User: The target is a bacterial DUF5678 domain-containing protein: MAKQQDELIKVVPVRLSELWRKGLAVYERLREQLEREHWGKYVVIEPESGDYEVAPTRPEALLRMRQRHPDKVFISRRIGFLDKKRW

The starting antibody Fv, numbered sequentially along each chain (H: heavy, L: light, target residues unprefixed), is: VH: QVQLVQSGAEVKKPGSSVKVSCKASGGTFSNFAISWVRQAPGQGLEWMGGINTKYRTINYAQKFQGRVTITADESTSTAYMELSSLRSEDTAVYYCARGLYYGSSGLYAAVGLLQIWGQGTTVTVSS VL: QSALTQPASVSASPGQSITISCTGTSSDSEFEPFLSWYQQHPGKAPKLLIFDDIMRASGVSHRFSGSKSGNTASLTISGLQAEDEADYYCSSYFSSYDAVFGTGTKVTVL

This is the structural model for those sequences.
């Protein structure tokens, strides 16, 4: 009688914003180095592993990351350009 | 290889609920994310939520939070979407779709990699 | 706001190329989202064409290509054929807590 409930997959809620938060943490950990050495390039980050690629163009970094992580979700940003006063 | 087969069309009254099933044929839901997407007549696609069957995680679109319930039954390879408190604007075709989703923490539920789609289930809400 | 805006319709003759734009209002985040593109023929479920802005899904013709610059993604269909007449949707997951679809573009082959 109660056994029918045991067949349903038990789940926990998650939010897509957690991907964002994890990716930001990776970038913040690397920010000083990336902005010093790679200003104006693109970084593509896999937020769960913290793996990343840097390249002059977003497609270059993306293709290398997709080759290593065929089934993961990525985030990307331009290095240094969140501060429009880049002096 | 895997196909998603959905339950048949439904006609519902306002205030009731509908539960649409999505059965995997030729495989299971294990190691995959299942998303639910609807399309009202003459309108675009609208993501409702998704479930990751490997990590047992779920994510609902904010618009549907509180009205939608997504579940899965591994023994029958079937996912379910239940929408409650139905209104006429809920009249739509409801699709299930399987994406490839792999994450160690189960943080991801829906991605732009919806490769396999069910045939759709028409739900009509009218008095 | 999680709107992805597309032109309502685009038309061209067989053999020509068309470009469909997809413009987001949520690109003011620290990260640039990745976009996917779907094709939908009347009465059929959508079909994934492009993911990660530029990657063709398995079995998709090289006539379809994707690109993205800033807040605008583009799908280009070269060598337009009759079977390309369909609705096209862009999609992103990063604009908020939700995955979103664009407003859709009807492509007519003249």
């Amino acid at each position: 009688m109660a056994k029918q409930q045991d067949e349903l997959i038990k789940v926990v809620p998650v939010r897509l914003s957690e991907l964002w938060r994890k990716g930001l943490a990776v970038y913040e950990r690397l920010r000083e180095q990336l902005e010093r050495e790679h200003w104006g390039k693109y970084v593509v980050i896999e937020p769960e592993s913290g793996d990343y690629e840097v390249a002059p163009t977003r497609p270059e970094a993306l293709l290398r990351m997709r080759q290593r992580h065929p089934d993961k979700v990525f985030i990307s940003r331009r290095i240094g350009f969140l501060d429009k006063k880049r002096w | 290889q895997v196909q998603l087969v959905q339950s048949g069309a439904e006609v519902k009254k306002p205030g009731s609920s509908v539960k649409v099933s999505c059965k995997a044929s030729g495989g299971t839901f294990s190691n995959f994310a299942i998303s639910w997407v609807r399309q009202a007549p003459g309108q675009g696609l609208e993501w409702m939520g998704g479930i990751n069957t490997k990590y047992r995680t779920i994510n609902y679109a904010q618009k549907f939070q509180g009205r939608v319930t997504i579940t899965a039954d591994e023994s029958t390879s079937t996912a379910y979407m239940e929408l409650s408190s139905l209104r006429s604007e809920d009249t739509a075709v409801y699709y299930c779709a399987r994406g490839l989703y792999y994450g160690s923490s189960g943080l991801y539920a829906a991605v732009g990699l919806l490769q396999i789609w069910g045939q759709g289930t028409t739900v009509t809400v009218s008095s | 706001q999680s709107a992805l805006t597309q032109p309502a319709s685009v038309s061209a003759s067989p053999g020509q190329s068309i470009t469909i734009s997809c413009t987001g209002t949520s690109s003011d985040s620290e990260f640039e989202p990745f976009l996917s593109w779907y094709q939908q023929h009347p009465g059929k479920a959508p079909k994934l064409l492009i993911f990660d802005d530029i990657m063709r899904a398995s079995g998709v013709s090289h006539r379809f290509s994707g690109s993205k610059s800033g807040n605008t993604a583009s799908l280009t269909i070269s060598g337009l054929q009759a079977e390309d007449e369909a609705d096209y949707y862009c999609s992103s997951y990063f604009s908020s807590y939700d995955a979103v679809f664009g407003t859709g573009t009807k492509v007519t082959v003249l």

All structures and outcomes here are computed predictions, untested by experiment.

Is a variant with glutamine in place of L:Asp53, which forms a salt bridge with Arg58, likely to gain or lose affinity?

Expert: Likely to lose a great deal. No reliable binding arrangement emerges. Glutamine is uncharged, so the pairing with Arg58 probably matters greatly.

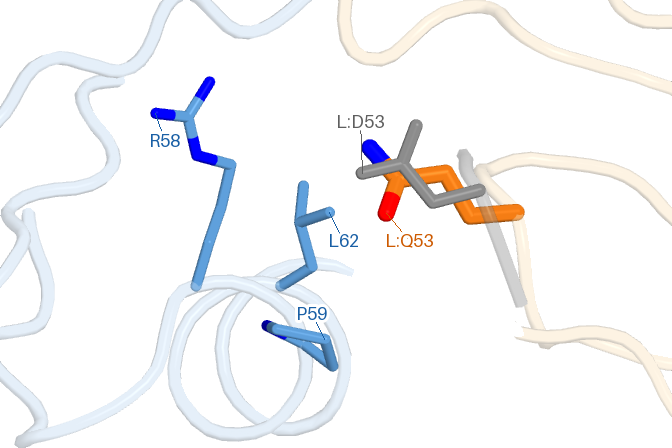
Glutamine (orange) in place of L:Asp53 (gray), near target Arg58, Pro59 and Leu62 (blue). The close-ups each come from a single predicted structure, whose polar contacts are dashed; a bond that most other predictions lack is treated as absent in the text.

User: H:Ile58 touches Val11 and Pro13 and makes backbone hydrogen bonds with Val12 and Val14. Does threonine in its place undermine binding?

Expert: Yes, the prediction is weaker. Threonine only grazes Pro13, and neighbors lose Ile9 and Val11. A smaller, polar side chain may hold this hydrophobic stretch poorly.

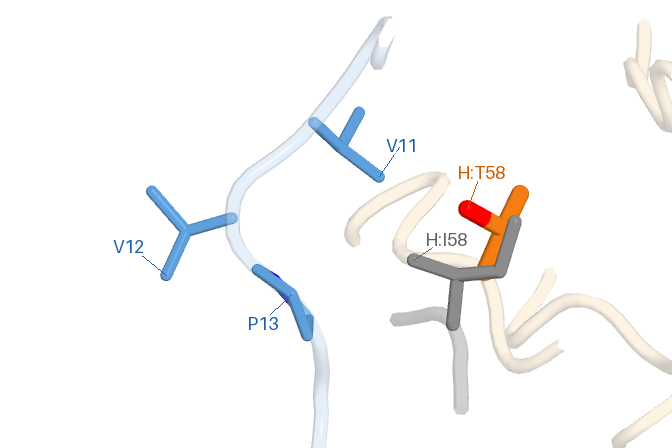
Threonine in place of H:Ile58, near Val11, Val12 and Pro13.

User: Is binding preserved with proline in place of L:Phe51, which has no stable contact, plus tyrosine in place of L:Phe94, which brushes Trp20?

Expert: No, predicted binding is reduced. L:Tyr94 meets Ile75 and the proline makes no lasting contact, while L:Tyr93 loses its hydrogen bond to Phe74's backbone. Either swap could be responsible.

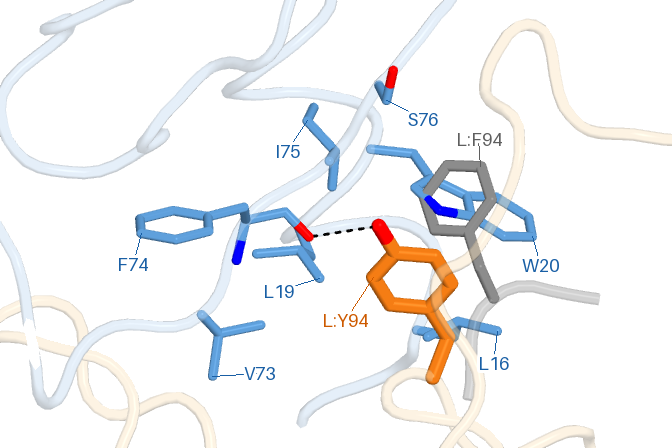
Tyrosine in place of L:Phe94, near Trp20, Val73 and Ile75.

User: Imagine arginine in place of H:Tyr108, which lies against Leu19, Glu48 and Val73. How would affinity compare?

Expert: Lower, by prediction. Arginine forms a salt bridge with Glu18, but the binder repositions and loses contacts with Ile9, Val11 and Val12. The charge pair apparently cannot replace the ring's packing.

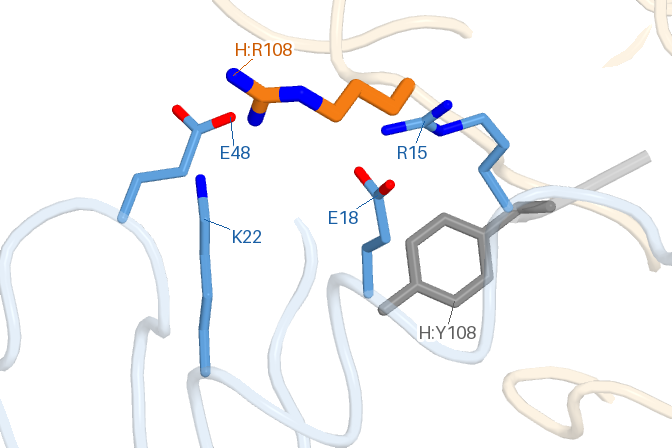
Arginine in place of H:Tyr108, near Glu18 and Glu48, with the old binder overlaid on the new pose.

User: L:Tyr97 only skims Leu16. Would phenylalanine in its place gain or lose affinity?

Expert: It is likely to lose. Phenylalanine finds no stable contact, and the binder moves, giving up contacts with Val11, Val12 and Val14. The tyrosine's faint contact doesn't explain this.

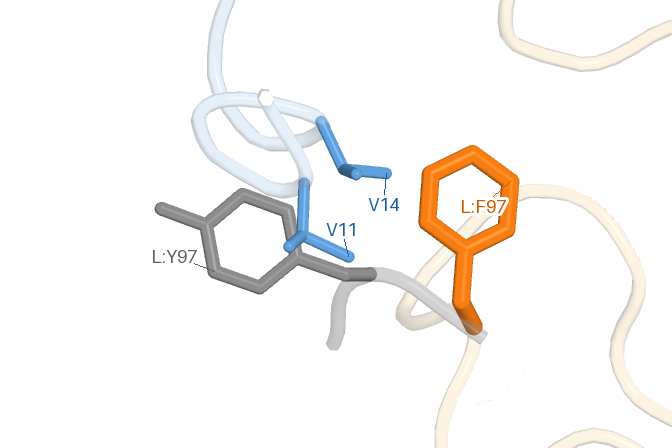
Phenylalanine in place of L:Tyr97, with Val11 and Val14, and the old binder overlaid on the new pose.

User: L:Asp52 touches Leu62 and forms a salt bridge with Arg66. Does proline in its place undermine the interface?

Expert: Yes, severely, in the prediction. The complex has no dependable placement. Proline removes the charge and constrains the backbone, possibly distorting the loop that carries L:Asp53.

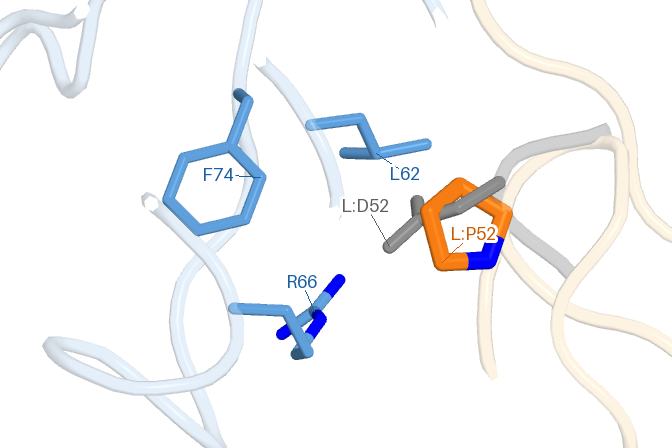
Proline in place of L:Asp52, near Leu62, Arg66 and Phe74.

User: L:Glu32 forms a salt bridge with Arg58, and its backbone hydrogen-bonds to Arg58 and Ser76. Is binding preserved with leucine in its place?

Expert: No, it is expected to fall, and the binder's placement becomes uncertain. Arg58 again seems to favor an acidic neighbor.

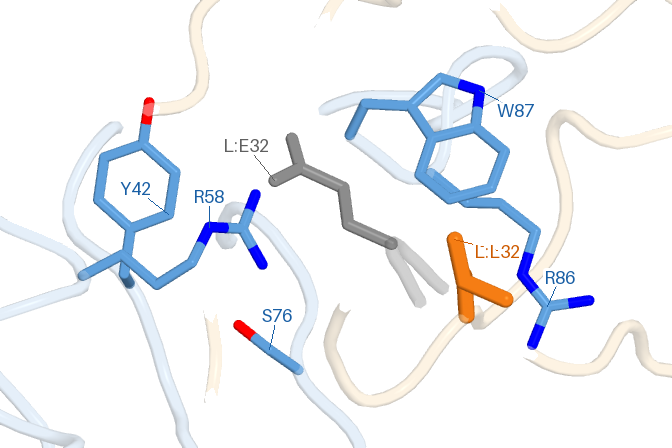
Leucine in place of L:Glu32, near Arg58 and Ser76.

User: Imagine lysine in place of H:Tyr102, which grazes Asp71 and Lys72, together with tyrosine in place of L:Asp52, the partner of Leu62 and Arg66. How would affinity compare?

Expert: Predicted affinity is higher, making this the best design so far. The lysine has no stable contact. L:Tyr52 rests against Leu62 and Phe74 and hydrogen-bonds to the backbone of Lys72 and Phe74, while H:Tyr101 and L:Phe51 pick up Arg66. The old salt bridge appears dispensable, though neither swap can be credited alone.

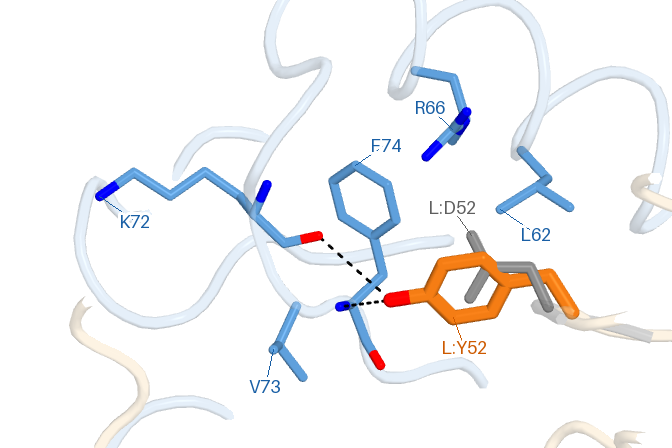
Tyrosine in place of L:Asp52, near Leu62, Arg66, Lys72 and Phe74.

User: L:Phe34 contacts Arg58, Leu62, Phe74, Ile75 and Ser76. With both those swaps kept, would tryptophan in its place gain or lose affinity?

Expert: It is likely to gain, and it is carried forward. Tryptophan keeps Arg58, Leu62 and Ser76, reaches Val44 and hydrogen-bonds to Phe74's backbone. The larger ring probably fills the site better while adding a hydrogen-bond donor.

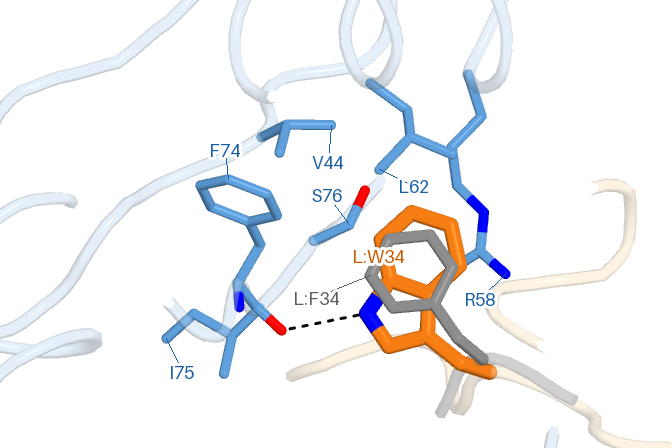
Tryptophan in place of L:Phe34, near Val44, Arg58, Leu62 and Phe74.

User: L:Leu35 has no consistent target contact. Does alanine in its place undermine the best design so far?

Expert: No, it keeps pace in the prediction, but isn't adopted. The binder resettles and alanine meets Trp87, while L:Phe94 loses Leu19 and Val73. These changes may cancel.

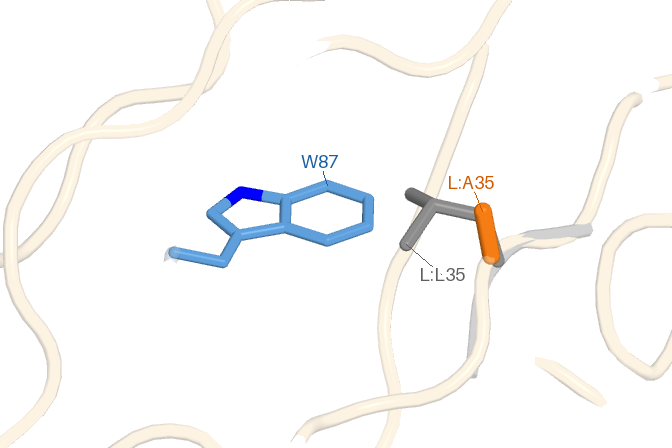
Alanine in place of L:Leu35, near Trp87.

User: H:Arg56 currently touches Ile9, and H:Ile58 touches Val11. Is binding preserved with lysine in place of H:Arg56 and phenylalanine in place of H:Ile58?

Expert: Yes, predicted binding is essentially preserved, and the pair is left out. The binder shifts, lysine makes no lasting contact and phenylalanine just brushes Val11. This stretch may contribute little by now.

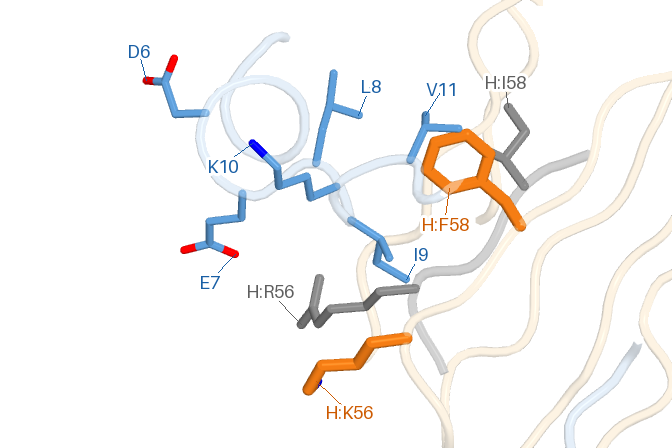
Lysine in place of H:Arg56 and phenylalanine in place of H:Ile58, near Ile9, Lys10 and Val11.

User: Imagine asparagine in place of L:Pro33, whose backbone hydrogen-bonds to Arg58. How would affinity compare?

Expert: Much lower, by prediction. That bond survives, but the binder moves, losing L:Glu32's packing against Arg58 and H:Tyr101's hydrogen bond to Arg66. Proline's rigidity probably keeps the loop in shape.

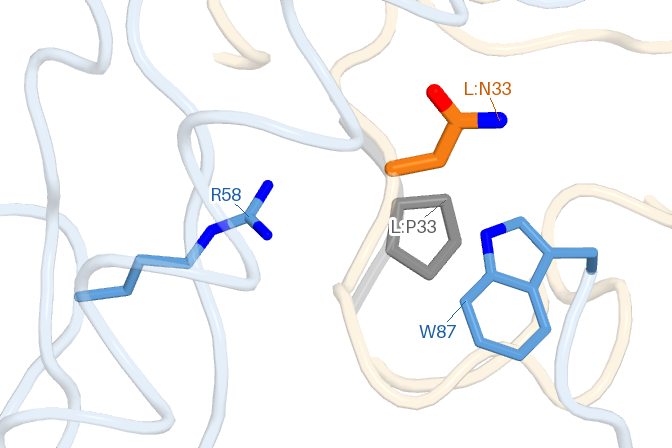
Asparagine in place of L:Pro33, near Arg58 and Trp87.

User: L:Met55 lies against Leu63 and Arg66. Would isoleucine in its place gain or lose affinity?

Expert: It is likely to gain, and becomes the best design so far. Isoleucine contacts Leu62 and Arg66, while L:Ile54 takes over Leu63. A compact, branched side chain may fit this helix more snugly.

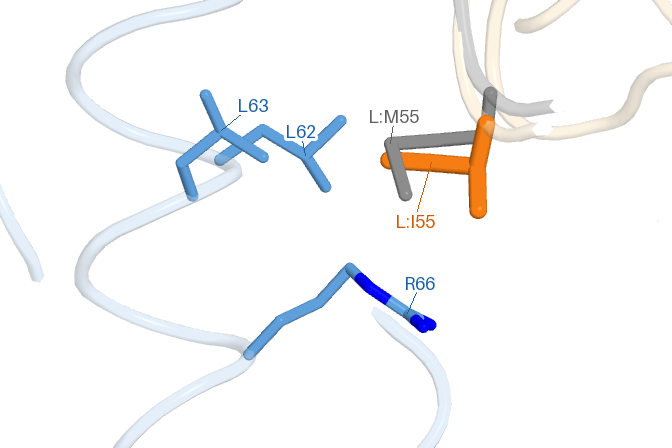
Isoleucine in place of L:Met55, near Leu62, Leu63 and Arg66.

User: L:Asp28 lightly touches Lys84 and Trp87. Does alanine in its place undermine that design?

Expert: Yes, modelled binding weakens. Alanine still grazes Lys84. Such faint contacts explain little, though aspartate may complement nearby positive charge or steady its loop.

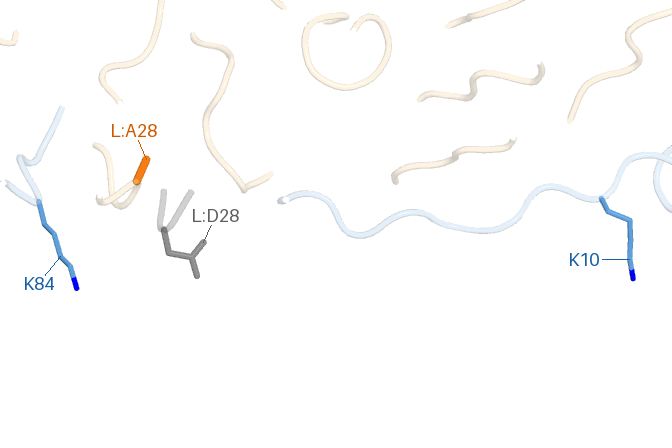
Alanine in place of L:Asp28, near Lys10 and Lys84.

User: L:Ser27 hydrogen-bonds to the backbone of Lys84 and Trp87. Is binding preserved with alanine in its place?

Expert: Yes, it is predicted to hold about level, so serine stays. Alanine keeps the backbone bond to Lys84, and L:Gly24 gains one to Trp87, perhaps offsetting those lost.

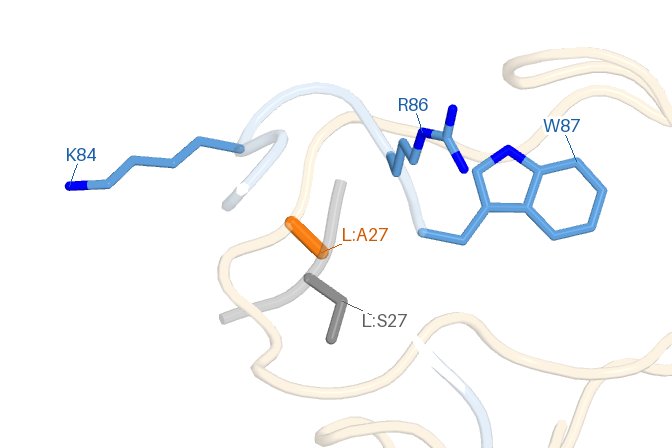
Alanine in place of L:Ser27, near Lys84, Arg86 and Trp87.

User: Imagine arginine in place of L:Trp34, which contacts Val44, Arg58, Leu62, Ser76 and Phe74's backbone. How would affinity compare?

Expert: It is predicted to be far lower, with no trustworthy placement on the target. Arginine probably sacrifices aromatic packing while putting positive charge beside Arg58.

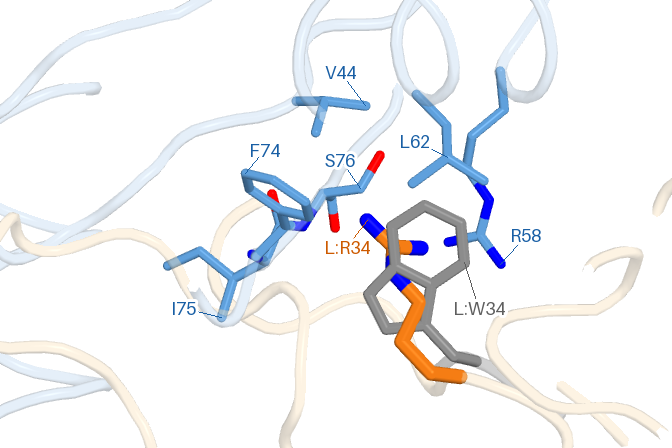
Arginine in place of L:Trp34, near Val44, Arg58 and Leu62, with the variant overlaid on the earlier pose.

User: Which design is best overall, and what does this target want?

Expert: The best carries H:Lys102, L:Trp34, L:Tyr52 and L:Ile55, and is predicted to bind far better than the start, with a confidently modelled interface: VH: QVQLVQSGAEVKKPGSSVKVSCKASGGTFSNFAISWVRQAPGQGLEWMGGINTKYRTINYAQKFQGRVTITADESTSTAYMELSSLRSEDTAVYYCARGLYKGSSGLYAAVGLLQIWGQGTTVTVSS VL: QSALTQPASVSASPGQSITISCTGTSSDSEFEPWLSWYQQHPGKAPKLLIFYDIIRASGVSHRFSGSKSGNTASLTISGLQAEDEADYYCSSYFSSYDAVFGTGTKVTVL

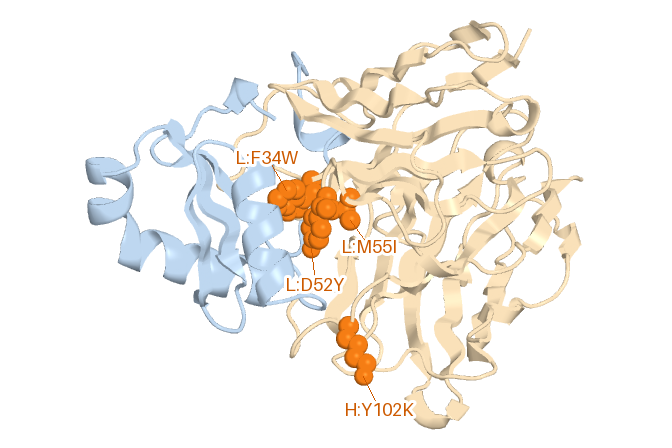
The final complex, with the target pale blue, the binder pale orange and changed side chains as orange spheres.

The predictions favor an interface carried mainly by the light chain. Arg58 wants acidic neighbors, L:Asp53 and L:Glu32, with rigid L:Pro33 alongside. The site around Val44, Leu62 and Phe74 suits aromatics that also hydrogen-bond to backbone: L:Trp34 and L:Tyr52, the latter seen only alongside H:Lys102. The helix bearing Leu62, Leu63 and Arg66 suits branched hydrophobic residues, L:Ile54 and L:Ile55.

Around this core, L:Phe31 covers Trp20, Leu24 and Ile75, and H:Tyr108 covers Leu19 and Val73, though only the latter's importance is probed by a swap. L:Asp28 and L:Tyr97 are worth keeping despite their faint contacts, while L:Ser27 and L:Leu35 tolerate alanine.

The predictions disfavor removing negative charge or adding positive charge beside Arg58, trading interface aromatics for arginine, replacing L:Pro33 with asparagine, and putting proline at L:52.